Engineer: A tryptophan in a loop stands out at this site on a bacterial dinitrogenase iron-molybdenum cofactor biosynthesis domain-containing protein.

The target is: MKIGLLCDALGYKLMGAENAGHVKIYTIEDGALHEEEVKRIGDTGKLDVLIGKTMSESVVNSVDADIYLLSGADWVIKALEGYVMGTENMKKYRR

The starting 65-residue minibinder is: SPPPPPPLFESDEEIERYFRRLLAAAGIRDPDEIRRKMRNGFKIYEIKRREVEAMRREAAAAAAQ

Computed backbone of the complex, before any changes:
């Protein structure tokens, strides 16, 4: 499973679609979290999940993923924690 | 300017306590689920440590200019 998070160029700050140029990518294989890298939104390939503070039609059309919103988190790593641990209420974006 | 990086825990015991409290607050009580999530909690913490240390280095470099 590949998880992408909308972010700044360094992959630290969680961002909304209007400000994000990049996506931080993590994988879960056999229940274990692995791999991370930052890519431009257009270069992500297939993602299973995308998380951002906000979303736009342009970003929705550029990825084929389940999309979640988390407007209250400032950091990518906190959003990742909330998703992986199942400890955050995230709003699913309807396509 | 960006917000300050989050503080880091000093021991595995503090890390475990944090994640156990987080899971309990979310209503996650199944022992096997807790075990699996705890493993990922330590992996998430490892990533967080690396990122916070990188943020600290960038802040120190900026302050030295």
């Amino acid at each position: 499973m590949k998880i992408g998070l909308l972010c700044d160029a360094l992959g630290y700050k969680l961002m909304g679609a209007e400000n994000a140029g990049h996506v931080k990518i993590y994988t879960i294989e056999d229940g274990a979290l692995h791999e991370e890298e930052v890519k431009r939104i257009g270069d992500t390939g297939k993602l299973d999940v995308l998380i951002g503070k906000t979303m736009s039609e342009s970003v929705v059309n550029s990825v084929d993923a389940d999309i979640y919103l988390l407007s209250g988190a400032d950091w990518v790593i906190k959003a990742l924690e909330g998703y992986v641990m199942g400890t955050e209420n995230m709003k699913k974006y309807r396509r | 300017s960006p917000p300050p990086p989050p503080p880091l825990f000093e021991s595995d015991e503090e890390i475990e306590r944090y994640f156990r409290r987080l899971l309990a607050a979310a209503g996650i009580r199944d022992p096997d689920e807790i075990r699996r999530k705890m493993r990922n909690g330590f992996k998430i913490y490892e990533i967080k440590r690396r990122e916070v240390e990188a943020m600290r280095r960038e802040a120190a470099a900026a302050a030295a200019q």

How do they meet?

Analyst: Every structure and outcome here is computed, and none comes from an assay. The binder's opening loop touches that tryptophan, Trp75, while its two helices flank the target's helix around Glu81.

Engineer: Does the replacement Glu51Trp, in the second helix, make a tighter or looser binder?

Analyst: Looser, as predicted. Tryptophan packs against the target's Gly11, Tyr12, Val76 and Ile77, but gives up glutamate's salt bridge to target Lys24, which may be worth more. We keep the start as the working design.

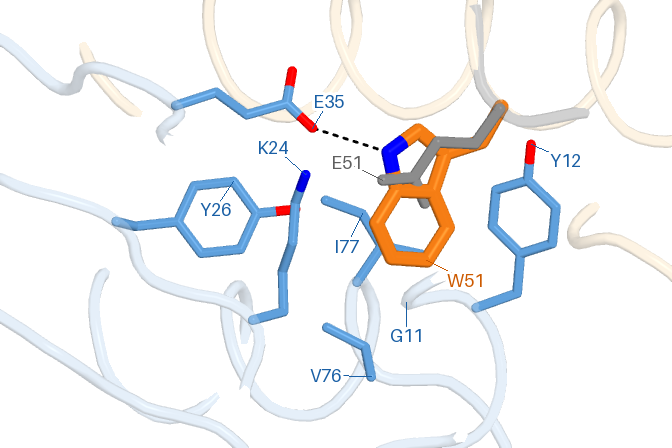
Glu51Trp near target Tyr12 and Lys24, with the old side chain gray, the new orange and target residues blue. Here and below, any dashes link polar atoms that lie close in one sampled model; the text counts only contacts that most of the models share.

Engineer: Is Glu51Arg good or bad news?

Analyst: Bad news for predicted binding. Arginine bridges to target Glu35 and hydrogen-bonds to Gly11 and Tyr26, but puts positive charge beside Lys24, probably turning attraction into repulsion. Glu51 stays.

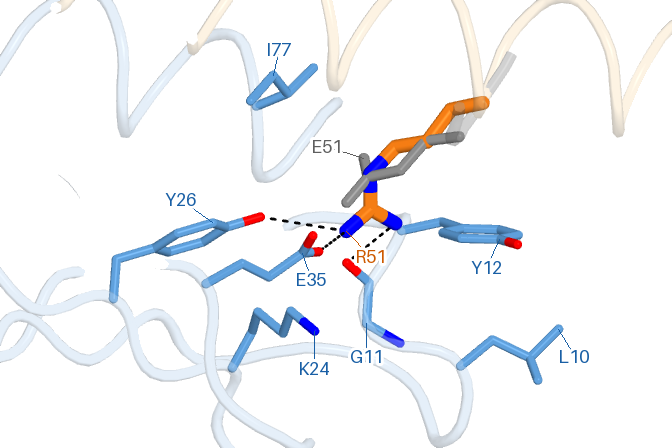
Glu51Arg with target Lys24, Tyr26 and Glu35.

Engineer: Is binding lower or higher with Tyr18Phe and Leu22Ala in the first helix, Ile28Val in a loop and Gly41Asn in the second helix?

Analyst: Far lower, by prediction, with no reliable pose. Phenylalanine lacks the hydroxyl for Tyr18's hydrogen bonds to target Lys78 and Glu81, and alanine shortens a side chain lying against Glu81 and Thr87. Neither replacement is isolated.

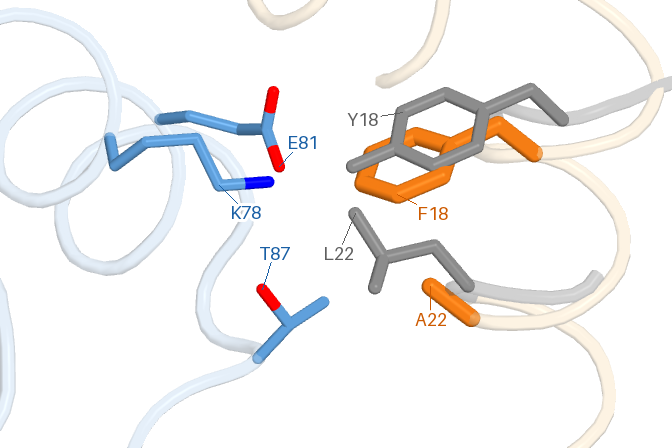
Tyr18Phe and Leu22Ala, overlaid on the earlier pose, with target Lys78, Glu81 and Thr87.

Engineer: Tighter or looser with Ile44Gln, in the second helix?

Analyst: Predicted much looser, without a dependable pose. Ile44 nestles among the target's Leu33, Ile77, Glu81, Val84 and Met85. That mostly hydrophobic patch probably cannot satisfy a polar amide.

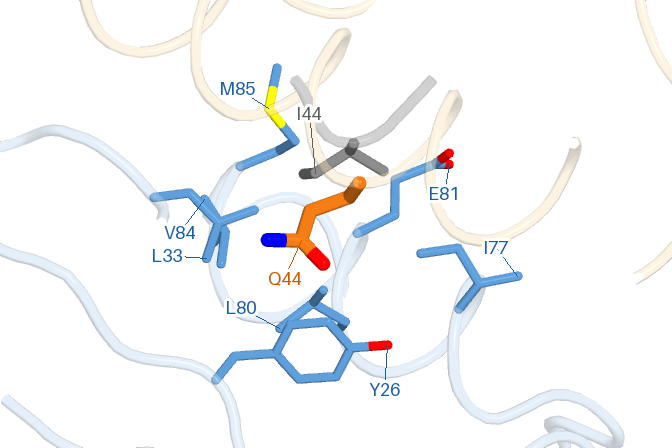
Ile44Gln, overlaid on the earlier pose, among target Leu33, Ile77 and Val84.

Engineer: What is the news for Pro3Asn, Leu23Glu, Lys48Glu and Glu58Tyr?

Analyst: Very bad: predicted binding collapses and the placement is uncertain. Acids replace Leu23, which lies against target Met85, and Lys48, which pairs with target Glu81. Either mismatch could contribute.

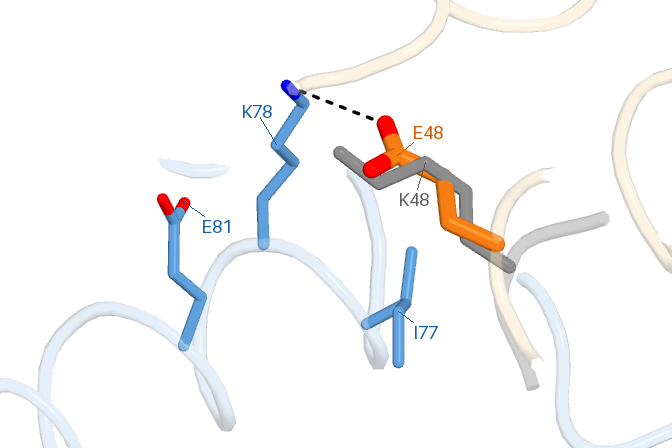
Lys48Glu with target Ile77, Lys78 and Glu81.

Engineer: Lower or higher with Pro4Met, Leu23Tyr, Ala26Glu and Glu51Val?

Analyst: Far lower in the prediction, again without a trustworthy pose. Larger side chains may crowd target Met85 and Thr87, and valine cannot pair with Lys24. The blame cannot be divided.

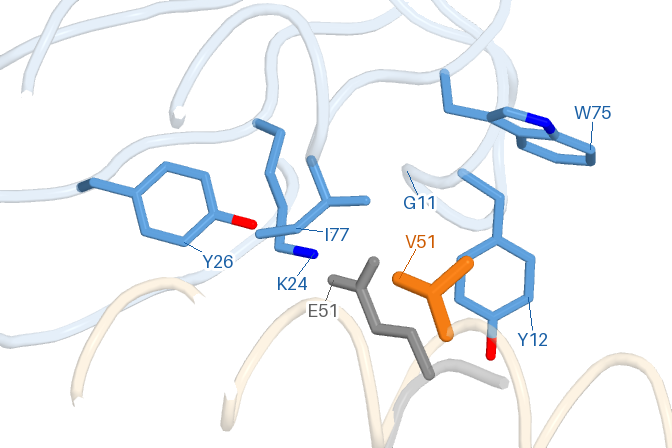
Glu51Val, overlaid on the earlier pose, near target Tyr12 and Lys24.

Engineer: Is the Ile47Met candidate, in the second helix, tighter or looser?

Analyst: Predicted looser. Methionine keeps the target's Tyr26 and Ile77 and adds Leu33, while binder Leu22 slips off target Glu81. The contacts do not clearly explain the decline.

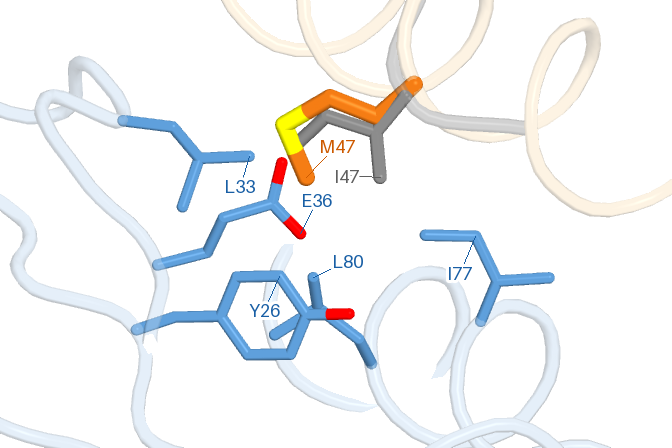
Ile47Met with target Tyr26, Leu33 and Ile77.

Engineer: Are Arg17Ala, Phe19Leu, Met55Ile and Arg57Glu good or bad news?

Analyst: Neither; predicted binding is about the same. Binder positions 17 and 57 make no lasting contact. Leu19 drops target Glu81 but keeps Met85, and Ile55 still meets Tyr12 and Trp75. The working design remains the start.

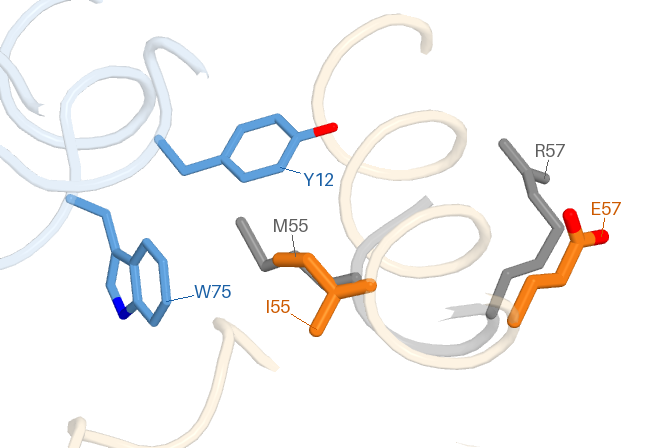
Met55Ile and Arg57Glu, with target Tyr12 and Trp75.

Engineer: Is binding lower or higher after Pro3Leu, in the opening loop?

Analyst: Predicted higher. Proline touches only target Trp75, whereas leucine also reaches Asp74, and binder Pro4 gains a backbone hydrogen bond to Trp75. The loop seems to settle better, and this becomes the working design.

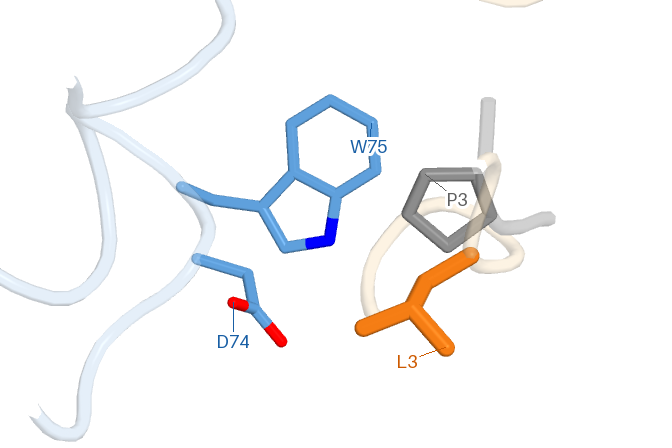
Pro3Leu with target Asp74 and Trp75.

Engineer: Tighter or looser with Lys48Arg, in the second helix?

Analyst: Predicted tighter, so it carries forward. In the working design, lysine lies against target Ile77 near Lys78, without its earlier salt bridge to Glu81. Arginine restores that bridge, plausibly through its longer reach and broad charged tip.

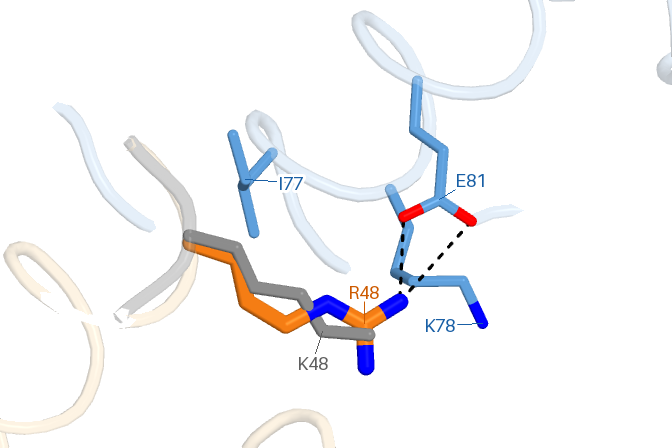
Lys48Arg with target Ile77, Lys78 and Glu81.

Engineer: What news does Glu51His bring?

Analyst: Bad news for modelled binding. Histidine keeps the target's Tyr12 and Tyr26 and adds a hydrogen bond to Glu35. Losing the Lys24 salt bridge may outweigh that, so Glu51 stays.

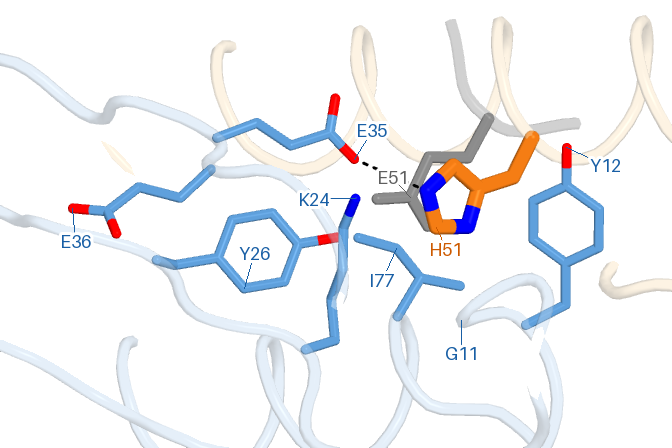
Glu51His with target Lys24, Tyr26 and Glu35.

Engineer: Lower or higher with Leu22Met, Lys43Ile, Ile47Val and Glu58Asp?

Analyst: Predicted far lower. Ile43 loses lysine's hydrogen bond to the backbone of target Asp30, and the shorter Val47 no longer reaches Tyr26. Met22 and Asp58 add packing against target Met85 and Tyr12, apparently without compensating. No single cause is established.

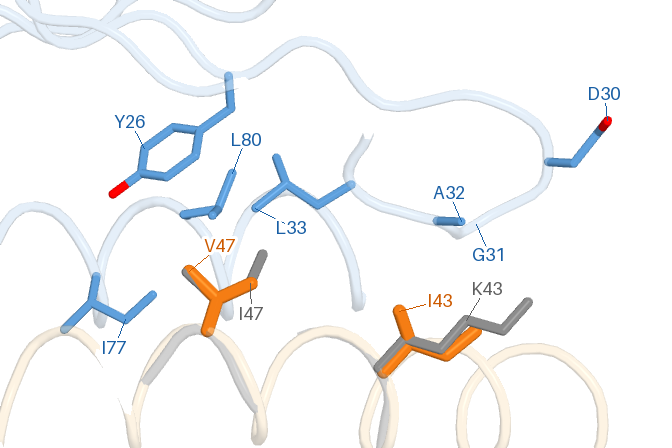
Ile47Val and Lys43Ile with target Tyr26, Asp30 and Gly31.

Engineer: Tighter or looser with Asn40Tyr, Glu51His, Met55Ile and Glu58Ile, all in the second helix?

Analyst: Predicted tighter, and all four enter the working design. Asn40 touches only target Gly31, while tyrosine also covers target Ile28 and Val84 and hydrogen-bonds to Gly31's backbone. Ile58 trades a hydrogen bond to target Tyr12 for packing, and Ile55 keeps methionine's partners. His51 is unfavorable alone, so its companions probably offset or alter its effect.

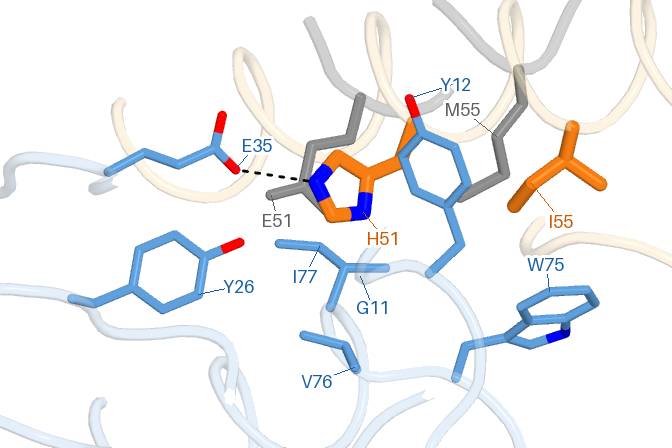
Glu51His and Met55Ile with target Tyr12, Glu35 and Trp75.

Engineer: Is Ile47Met good or bad news in this setting?

Analyst: Neither; predicted affinity is about level. Methionine swaps target Ile77 for His34 and Glu35, while binder His51 picks up Ile77 and loses its hydrogen bond to target Tyr26. The exchanges may cancel. Ile47 stays.

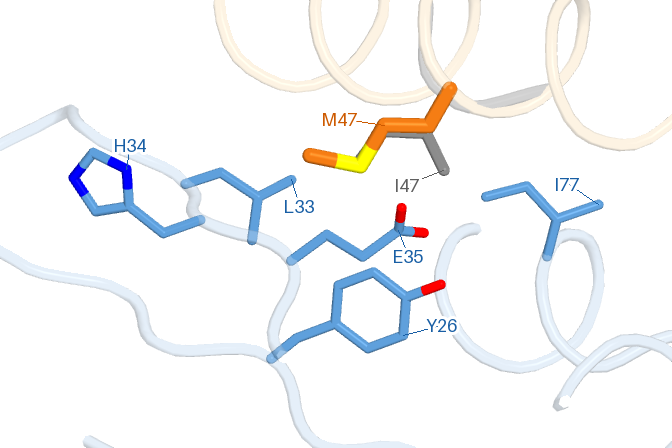
Ile47Met with target Tyr26, His34 and Glu35.

Engineer: Lower or higher with Pro6Asp, Phe19Leu, Leu22Phe and Lys37His?

Analyst: Predicted far lower, with no credible pose. Pro6 rests on target Trp75 and Lys78, and Lys37 hydrogen-bonds to the backbone of Val84 and Met85. Aspartate and the shorter histidine may forfeit those contacts, and Phe22 may crowd Thr87, but none is isolated.

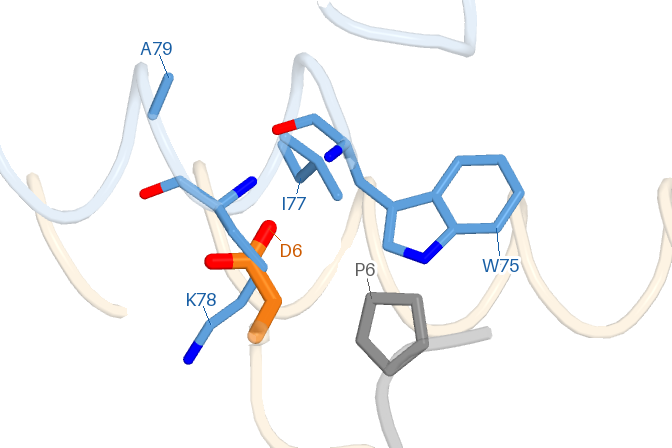
Pro6Asp, overlaid on the earlier pose, with target Trp75 and Lys78.

Engineer: Is Lys43Tyr, in the second helix, tighter or looser?

Analyst: Predicted looser. Position 43 shifts from the target's Leu33 to Gly31 and Ala32, while binder Tyr40 loses target Ile28 and its Gly31 hydrogen bond. The two rings seem to compete for one loop. Lys43 stays.

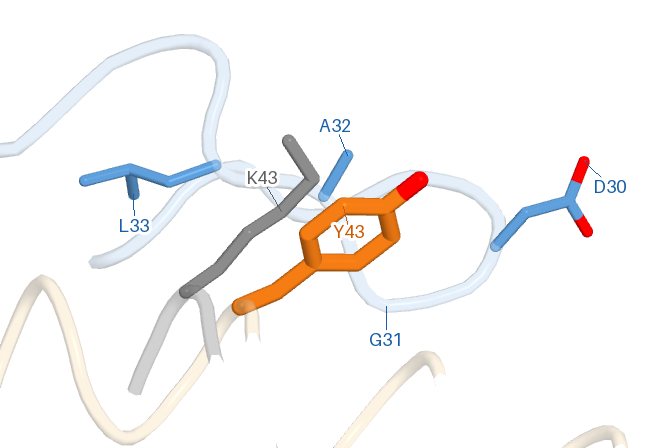
Lys43Tyr with target Gly31, Ala32 and Leu33.

Engineer: Good or bad news for Leu3Val, Phe19Leu, Phe42Arg and Ala59Tyr?

Analyst: Good news for predicted binding, and all four carry forward. Val3 keeps target Asp74 and Trp75, and Leu19 keeps Met85 but drops Glu81. Arg42 makes no stable contact, and Tyr59 only grazes Trp75. Binder Ile44 gains target Leu80, but the contacts leave the improvement largely unexplained.

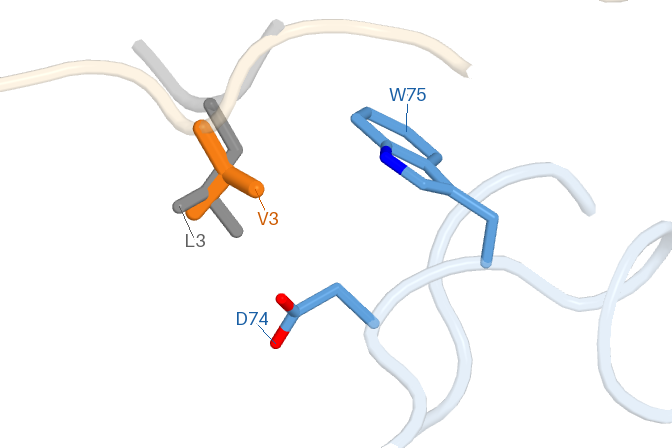
Leu3Val with target Asp74 and Trp75.

Engineer: Lower or higher with Ile28Val, Lys43Leu, Ile44Arg and Arg50Leu?

Analyst: Predicted far lower, with the pose unresolved. Three of these binder positions scarcely reach the target. Arg44 would put a charge into the hydrophobic patch where glutamine also fares badly, making it the likeliest cause, though unproven.

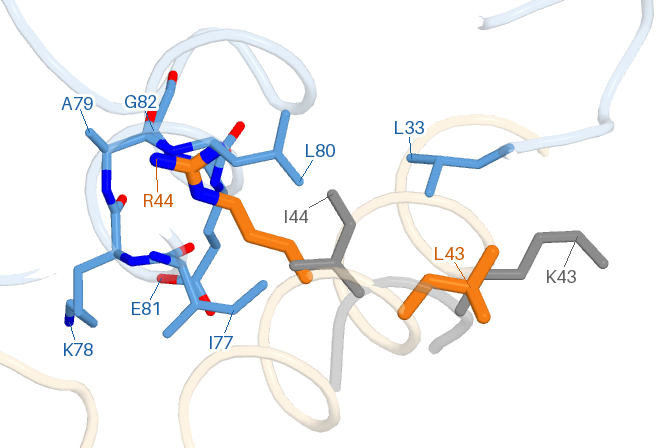
Ile44Arg and Lys43Leu, overlaid on the earlier pose, near target Leu33, Ile77 and Leu80.

Engineer: Tighter or looser with Pro6Ala, in the opening loop?

Analyst: Predicted looser. Alanine loses proline's packing on target Trp75 and Lys78. Binder Val3 and Pro4 also lose Trp75, although Pro5 picks it up. The rigid ring probably helps position the whole loop, so Pro6 stays.

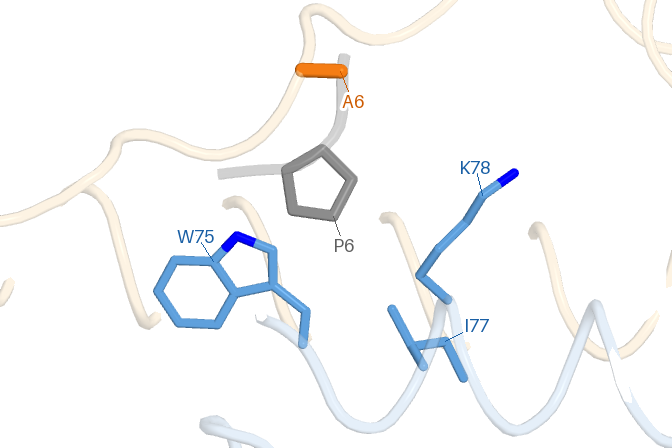
Pro6Ala with target Trp75 and Lys78.

Engineer: Which design is best overall?

Analyst: The working design, predicted to bind far better than the start, with a confidently modelled interface. It carries Pro3Val, Phe19Leu, Asn40Tyr, Phe42Arg, Lys48Arg, Glu51His, Met55Ile, Glu58Ile and Ala59Tyr.

Its sequence is: SPVPPPPLFESDEEIERYLRRLLAAAGIRDPDEIRRKMRYGRKIYEIRRRHVEAIRRIYAAAAAQ

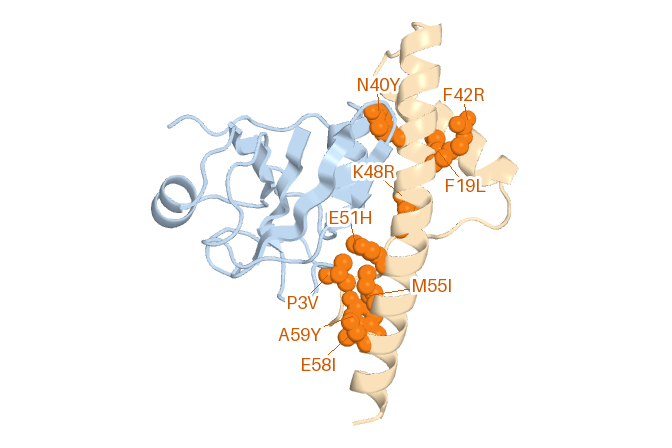
The final complex, with the target pale blue, the binder pale orange and side chains that differ from the start as orange spheres.

Engineer: What does this target want from a binder?

Analyst: The predictions favor hydrophobic Ile44 against the target's Leu33, Ile77 and Val84, Ile47 against Tyr26, and Arg48 paired with Glu81. Around target Trp75, they favor leucine or valine at binder position 3 and proline at 6. The best design also keeps Tyr18 and Lys37 for hydrogen bonds and leucines against target Met85 and Thr87. It adds Tyr40 by target Gly31, and His51, Ile55 and Ile58 around Tyr12, though these have support only as a group. The predictions argue against polar or charged side chains at 44, a tyrosine at 43 beside Tyr40, and giving up Glu51's salt bridge without compensating changes.